# Designing a minibinder against a SirB1 domain protein

The target is the Protein SirB1 N-terminal domain-containing protein from Cyanophyceae.

Target sequence: MTLALLYQAFIETIQHPDPEINLARAALQIANFEYPRLNIDHYLNRINLMAEEVKKRLPDRLYPLKIVKIINQYLFEDLQFTGNTQEYYDPRNSYLNDVIDRRTGIPLTLSIIYLGFAE

Starting binder sequence: SERDRDIIVSRGLREIRKKWLPAGLKIPEDPNSKEEMNPRLDILLDERLRRLEAESEEDGNGGIITASQAKRVVADLLEIPLEIVLAN

All structures and binding changes described here are computed predictions, not experimental observations.

## Trial 1: E79A

Scoring E79A suggests binding unchanged from the starting design. In binder helix 3, E79 rests against target I14, while alanine makes no lasting contact. That packing appears dispensable, and the starting design remains the current lead.

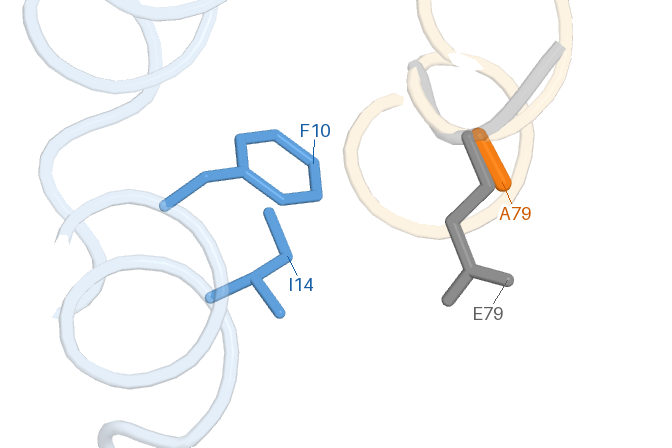
E79A beside target F10 and I14, with the old side chain gray, the new one orange and target residues blue. In every panel, a dashed line is a polar contact in that particular model; the text follows the consensus of the predictions, so the two can differ.

## Trial 2: I8V + S68G

Judged against the current lead, the I8V + S68G variant has a firmer predicted hold. In helix 1, the smaller valine preserves packing with target P64, I67, V68 and Y114, plus a backbone hydrogen bond to Y114. In helix 3, G68 only grazes the target, but binder K71, R72 and A75 now settle against target P19, D18 and I14, respectively. Removing the serine side chain may let this helix sit closer, though neither swap is tested alone. Both carry forward.

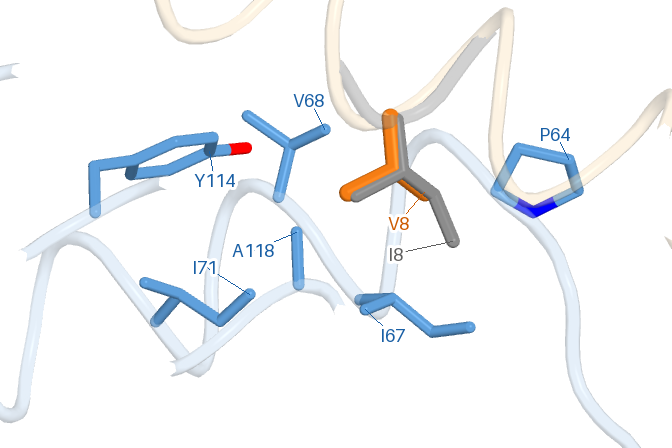
I8V among target P64, I67, V68 and Y114.

## Trial 3: W20M

Carrying W20M, the binder is predicted to interact far more weakly than the current lead. W20, in helix 1, lies across target T82, G83, P107 and L110. The methionine variant cannot be placed reliably, suggesting that a thin, flexible chain cannot replace the broad ring.

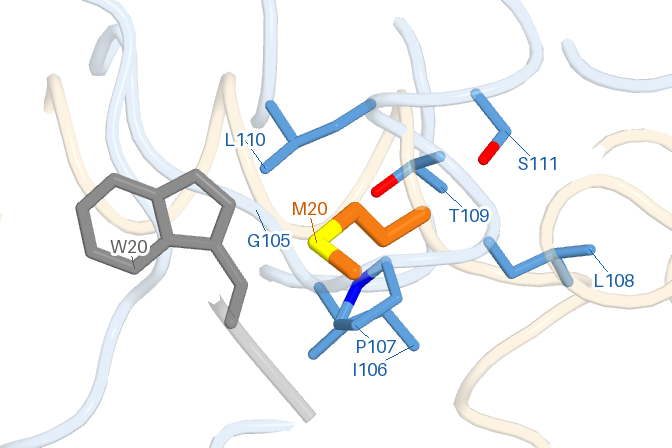
W20M laid onto the earlier design's pose, near target P107 and L110.

## Trial 4: W20Y + P39A

The computed outcome of W20Y + P39A is no real change in binding. Tyrosine covers tryptophan's patch and also reaches target F76 and N84, consistent with a preference for aromatic rings here. In helix 2, alanine gives up most of proline's contact with target Y88 and Y89. The swaps could offset each other, and neither is kept.

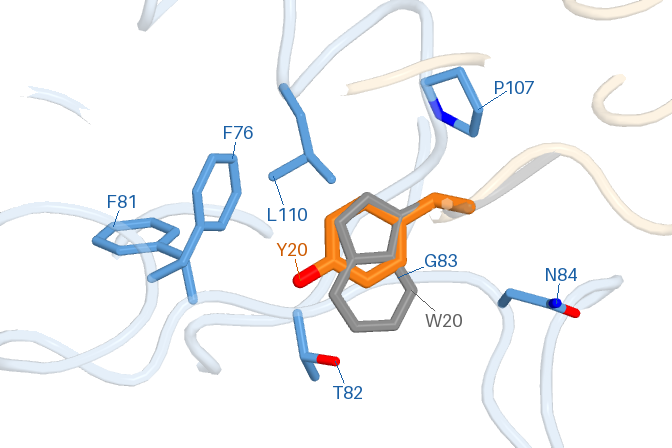
W20Y with target F76, T82, G83, N84, P107 and L110.

## Trial 5: V8Q

Modelling V8Q suggests unchanged binding. Glutamine loses packing with target Y114 but keeps the backbone hydrogen bond and still meets target P64, I67 and V68. Its methylene groups may substitute for valine's nonpolar surface. The current lead keeps V8.

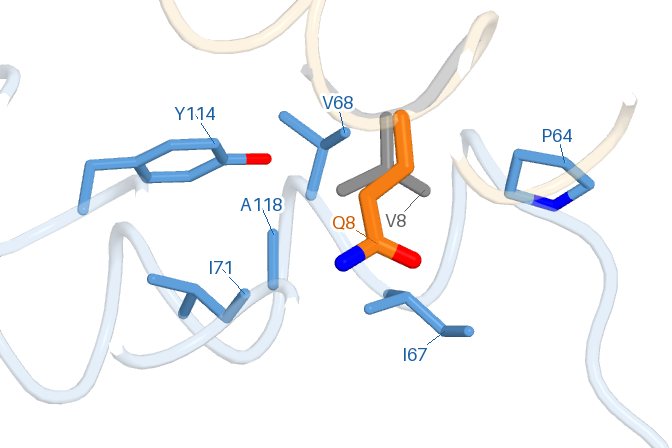
V8Q beside target P64, I67, V68 and Y114.

## Trial 6: L45Y

Compared with the current lead, L45Y gives a predicted hold that is neither firmer nor looser. In helix 2, tyrosine retains leucine's contacts with target P107 and L108, adding packing and a hydrogen bond with S111. That bond may only repay the cost of taking the hydroxyl groups out of water. L45 stays.

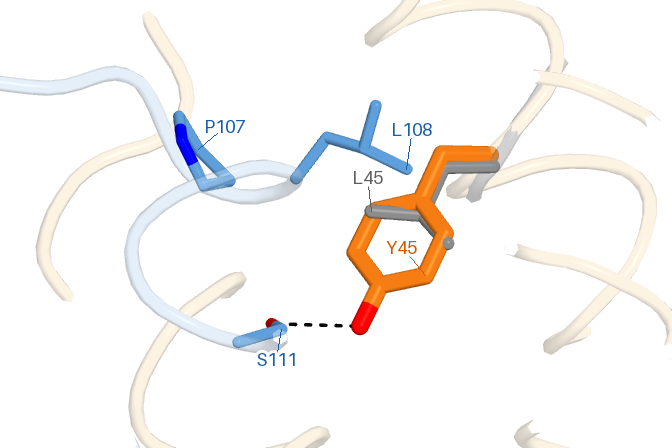
L45Y with target P107, L108 and S111.

## Trial 7: E35I

With E35I, the binder's modelled interaction matches that of the current lead. Either side chain at this loop position merely brushes target Y89, so the added hydrophobic surface probably has little to bury against. The swap is not kept.

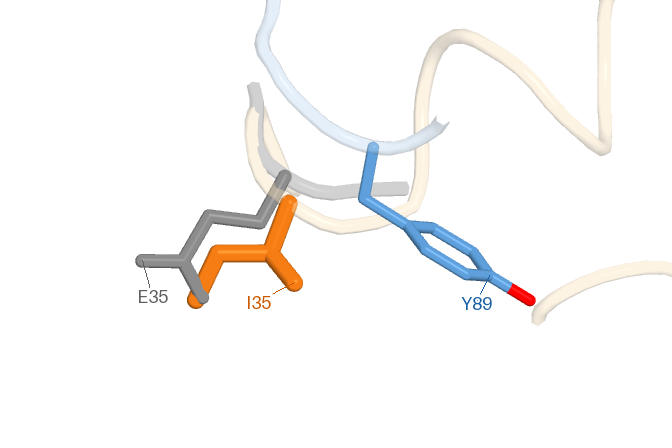
E35I near target Y89.

## Trial 8: V8F

The predicted outcome of V8F is a large loss of binding. Valine nestles among target P64, I67, V68 and Y114, whereas the phenylalanine variant yields no trustworthy bound structure. Since isoleucine and glutamine are accommodated, the ring's rigid bulk is the likely problem.

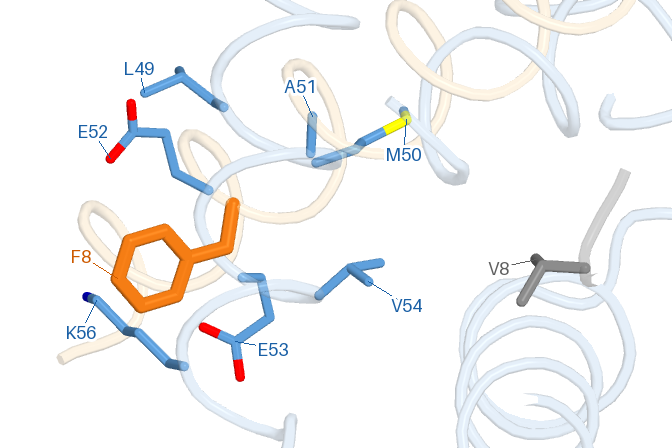
V8F laid onto the earlier design's pose, with target residues including L49, M50, E53 and V54.

## Trial 9: L78V

Scoring L78V suggests poorer binding. From helix 3, leucine reaches a hydrophobic pocket formed by target F10, A26, A27 and I112. Valine touches target I30 but loses A27 and I112, and binder A75 leaves target I14. The shorter side chain probably underfills the pocket.

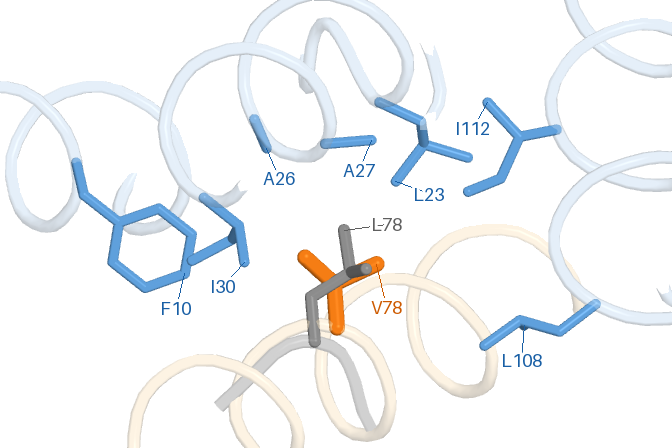
L78V among target F10, A26, A27, I30 and I112.

## Trial 10: E35V + D42N

Against the current lead, the E35V + D42N variant's predicted hold is much looser. Binder position 35 still only skims target Y89. In helix 2, D42 hydrogen-bonds to target Y88 and the backbone of L108. Asparagine keeps the Y88 bond but loses the L108 bond and packing with target I106. Since E35I is neutral, D42N is the likelier cause, perhaps because a carboxylate better accepts a bond from the backbone NH.

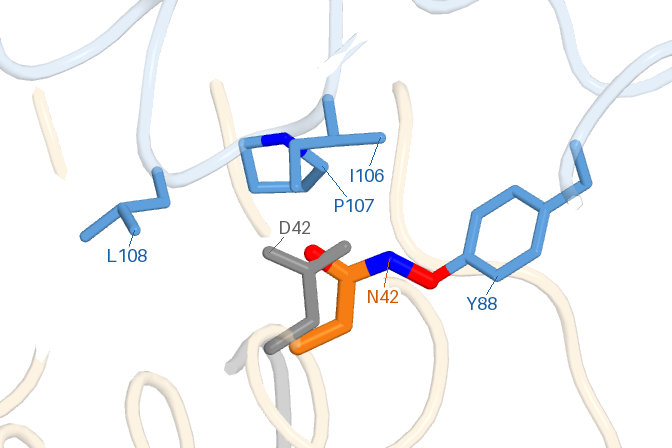
D42N with target Y88, I106, P107 and L108.

## Trial 11: E36R + N38D

Carrying E36R + N38D, the binder is expected to bind far more weakly than the current lead. Its loop position 36 makes no persistent contact either way. In helix 2, N38 hydrogen-bonds to the backbones of target Y88 and D90. Aspartate loses those bonds and the Y88 packing, while keeping a bond to target S94. Its side chain cannot donate to backbone carbonyls, a plausible explanation, although E36R may contribute.

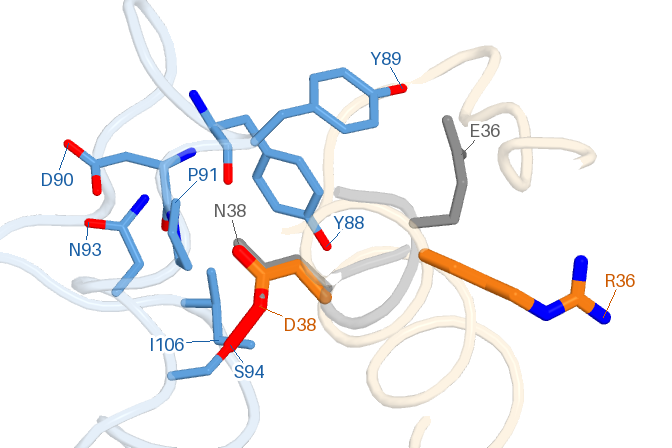
E36R + N38D with target Y88, D90, S94 and I106.

## Trial 12: L21M + L82A

The modelled result of L21M + L82A is essentially unchanged binding. In the binder loop, methionine meets target P107 as leucine does. In helix 3, alanine keeps target F10 and I30 but releases Y7 and F33. Binder R72 trades packing with target D18 for a bond to the H16 backbone, and binder A75 reaches target I21, which may compensate. Neither swap is retained.

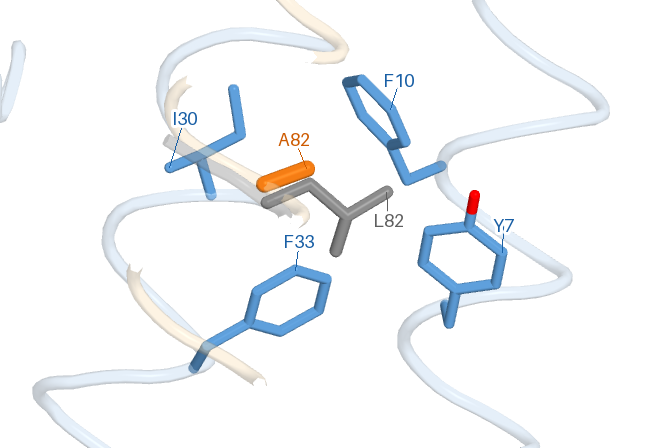
L82A beside target Y7, F10, I30 and F33.

## Trial 13: V9L + G12A

Modelling V9L + G12A points to much poorer binding. Both helix 1 residues grow: L9 reaches target A118 as well as L115, and A12 presses on target Y114, which glycine scarcely meets. Meanwhile, binder V8 loses target Y114 and binder L13 loses target L115. The extra bulk may unseat the helix, but the swaps' effects cannot be separated.

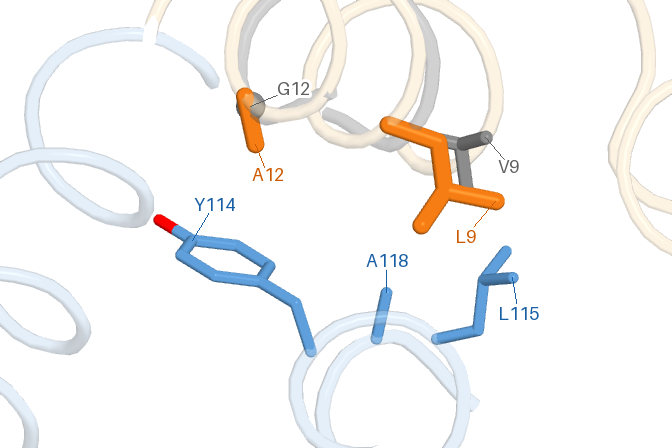
V9L + G12A with target Y114, L115 and A118.

## Trial 14: D4E + L25F

Judged against the current lead, D4E + L25F has a looser computed hold. E4, in helix 1, still touches target P64, and loop residue F25 still touches target Y88. However, binder L21 leaves target P107, and binder K34 loses its salt bridge to target E34. The larger ring might disturb the loop, though D4E cannot be excluded.

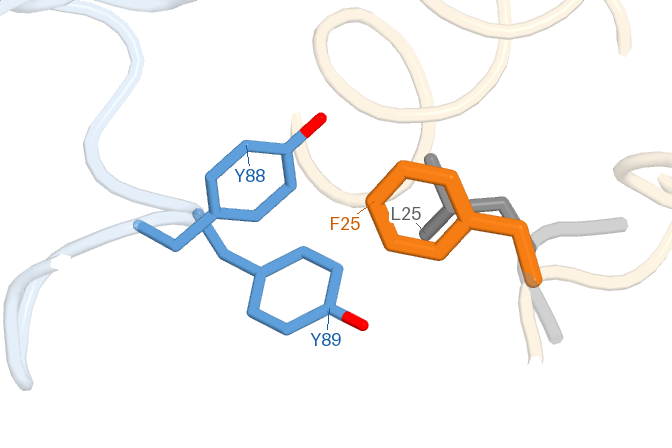
L25F beside target Y88 and Y89.

## Trial 15: K34D

With K34D, the binder's predicted interaction is weaker than that of the current lead. The loop lysine forms a salt bridge with target E34, whereas aspartate only grazes target Y89. Some helix 1 contacts also lapse, but the simplest inference is that this acidic site prefers a positive partner.

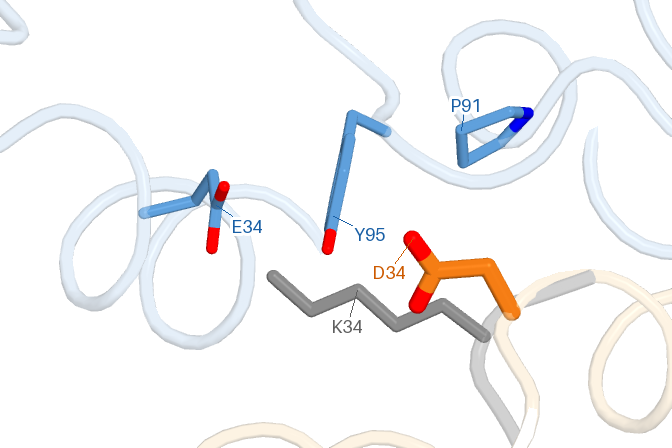
K34D with target E34, P91 and Y95.

## Trial 16: L25T + D42E

The expected outcome of L25T + D42E is a large drop in binding. Threonine gives up the loop leucine's packing with target Y88. Glutamate preserves D42's charge but loses its hydrogen bonds to target Y88 and the L108 backbone. Alongside trial 10, this suggests that both length and charge matter at binder position 42, though neither trial isolates it.

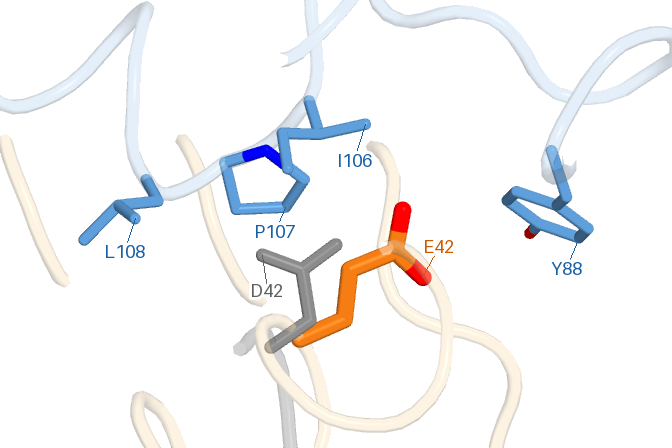
D42E beside target Y88, I106, P107 and L108.

## Trial 17: P81M

Scoring P81M suggests better binding. In helix 3, proline touches only target I30, while methionine extends to S94 and Y95. Binder K34 also gains a hydrogen bond to target Y95. Longer nonpolar reach, and perhaps a more regular helix without proline, may explain the gain. Binder V8 loses its contacts with target Y114, so those appear nonessential. The swap carries forward.

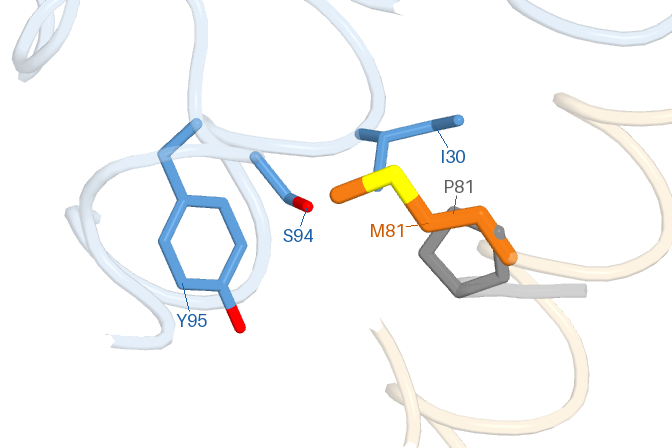
P81M with target I30, S94 and Y95.

## What the target wants from a binder

The design with the best predicted binding carries I8V + S68G + P81M.

Final sequence: SERDRDIVVSRGLREIRKKWLPAGLKIPEDPNSKEEMNPRLDILLDERLRRLEAESEEDGNGGIITAGQAKRVVADLLEIMLEIVLAN

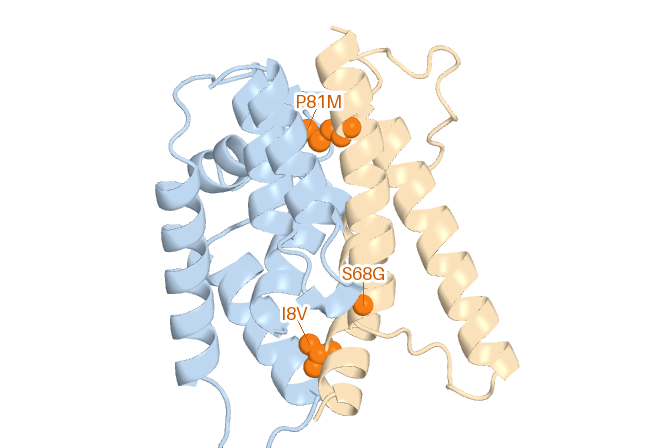
The final complex, with the target pale blue, the binder pale orange and side chains that differ from the start as orange spheres.

In binder helix 1, the predictions favor an aromatic residue at position 20, a nonaromatic one such as valine at 8, and the compact V9 and G12 pair facing target L115 and Y114. In helix 2, they favor N38 and D42, whose side chains suit the target's backbone, with K34 in the preceding loop supplying positive charge. In helix 3, they favor L78 filling its pocket and M81 reaching toward target Y95, while G68 is supported only in combination with V8.

Binder positions 35, 45 and 79 tolerate the single swaps tried without predicted benefit. The changes to avoid are crowding helix 1, removing the ring at 20, shortening L78, reversing K34's charge, and treating similar-looking polar residues as interchangeable at 38 and 42.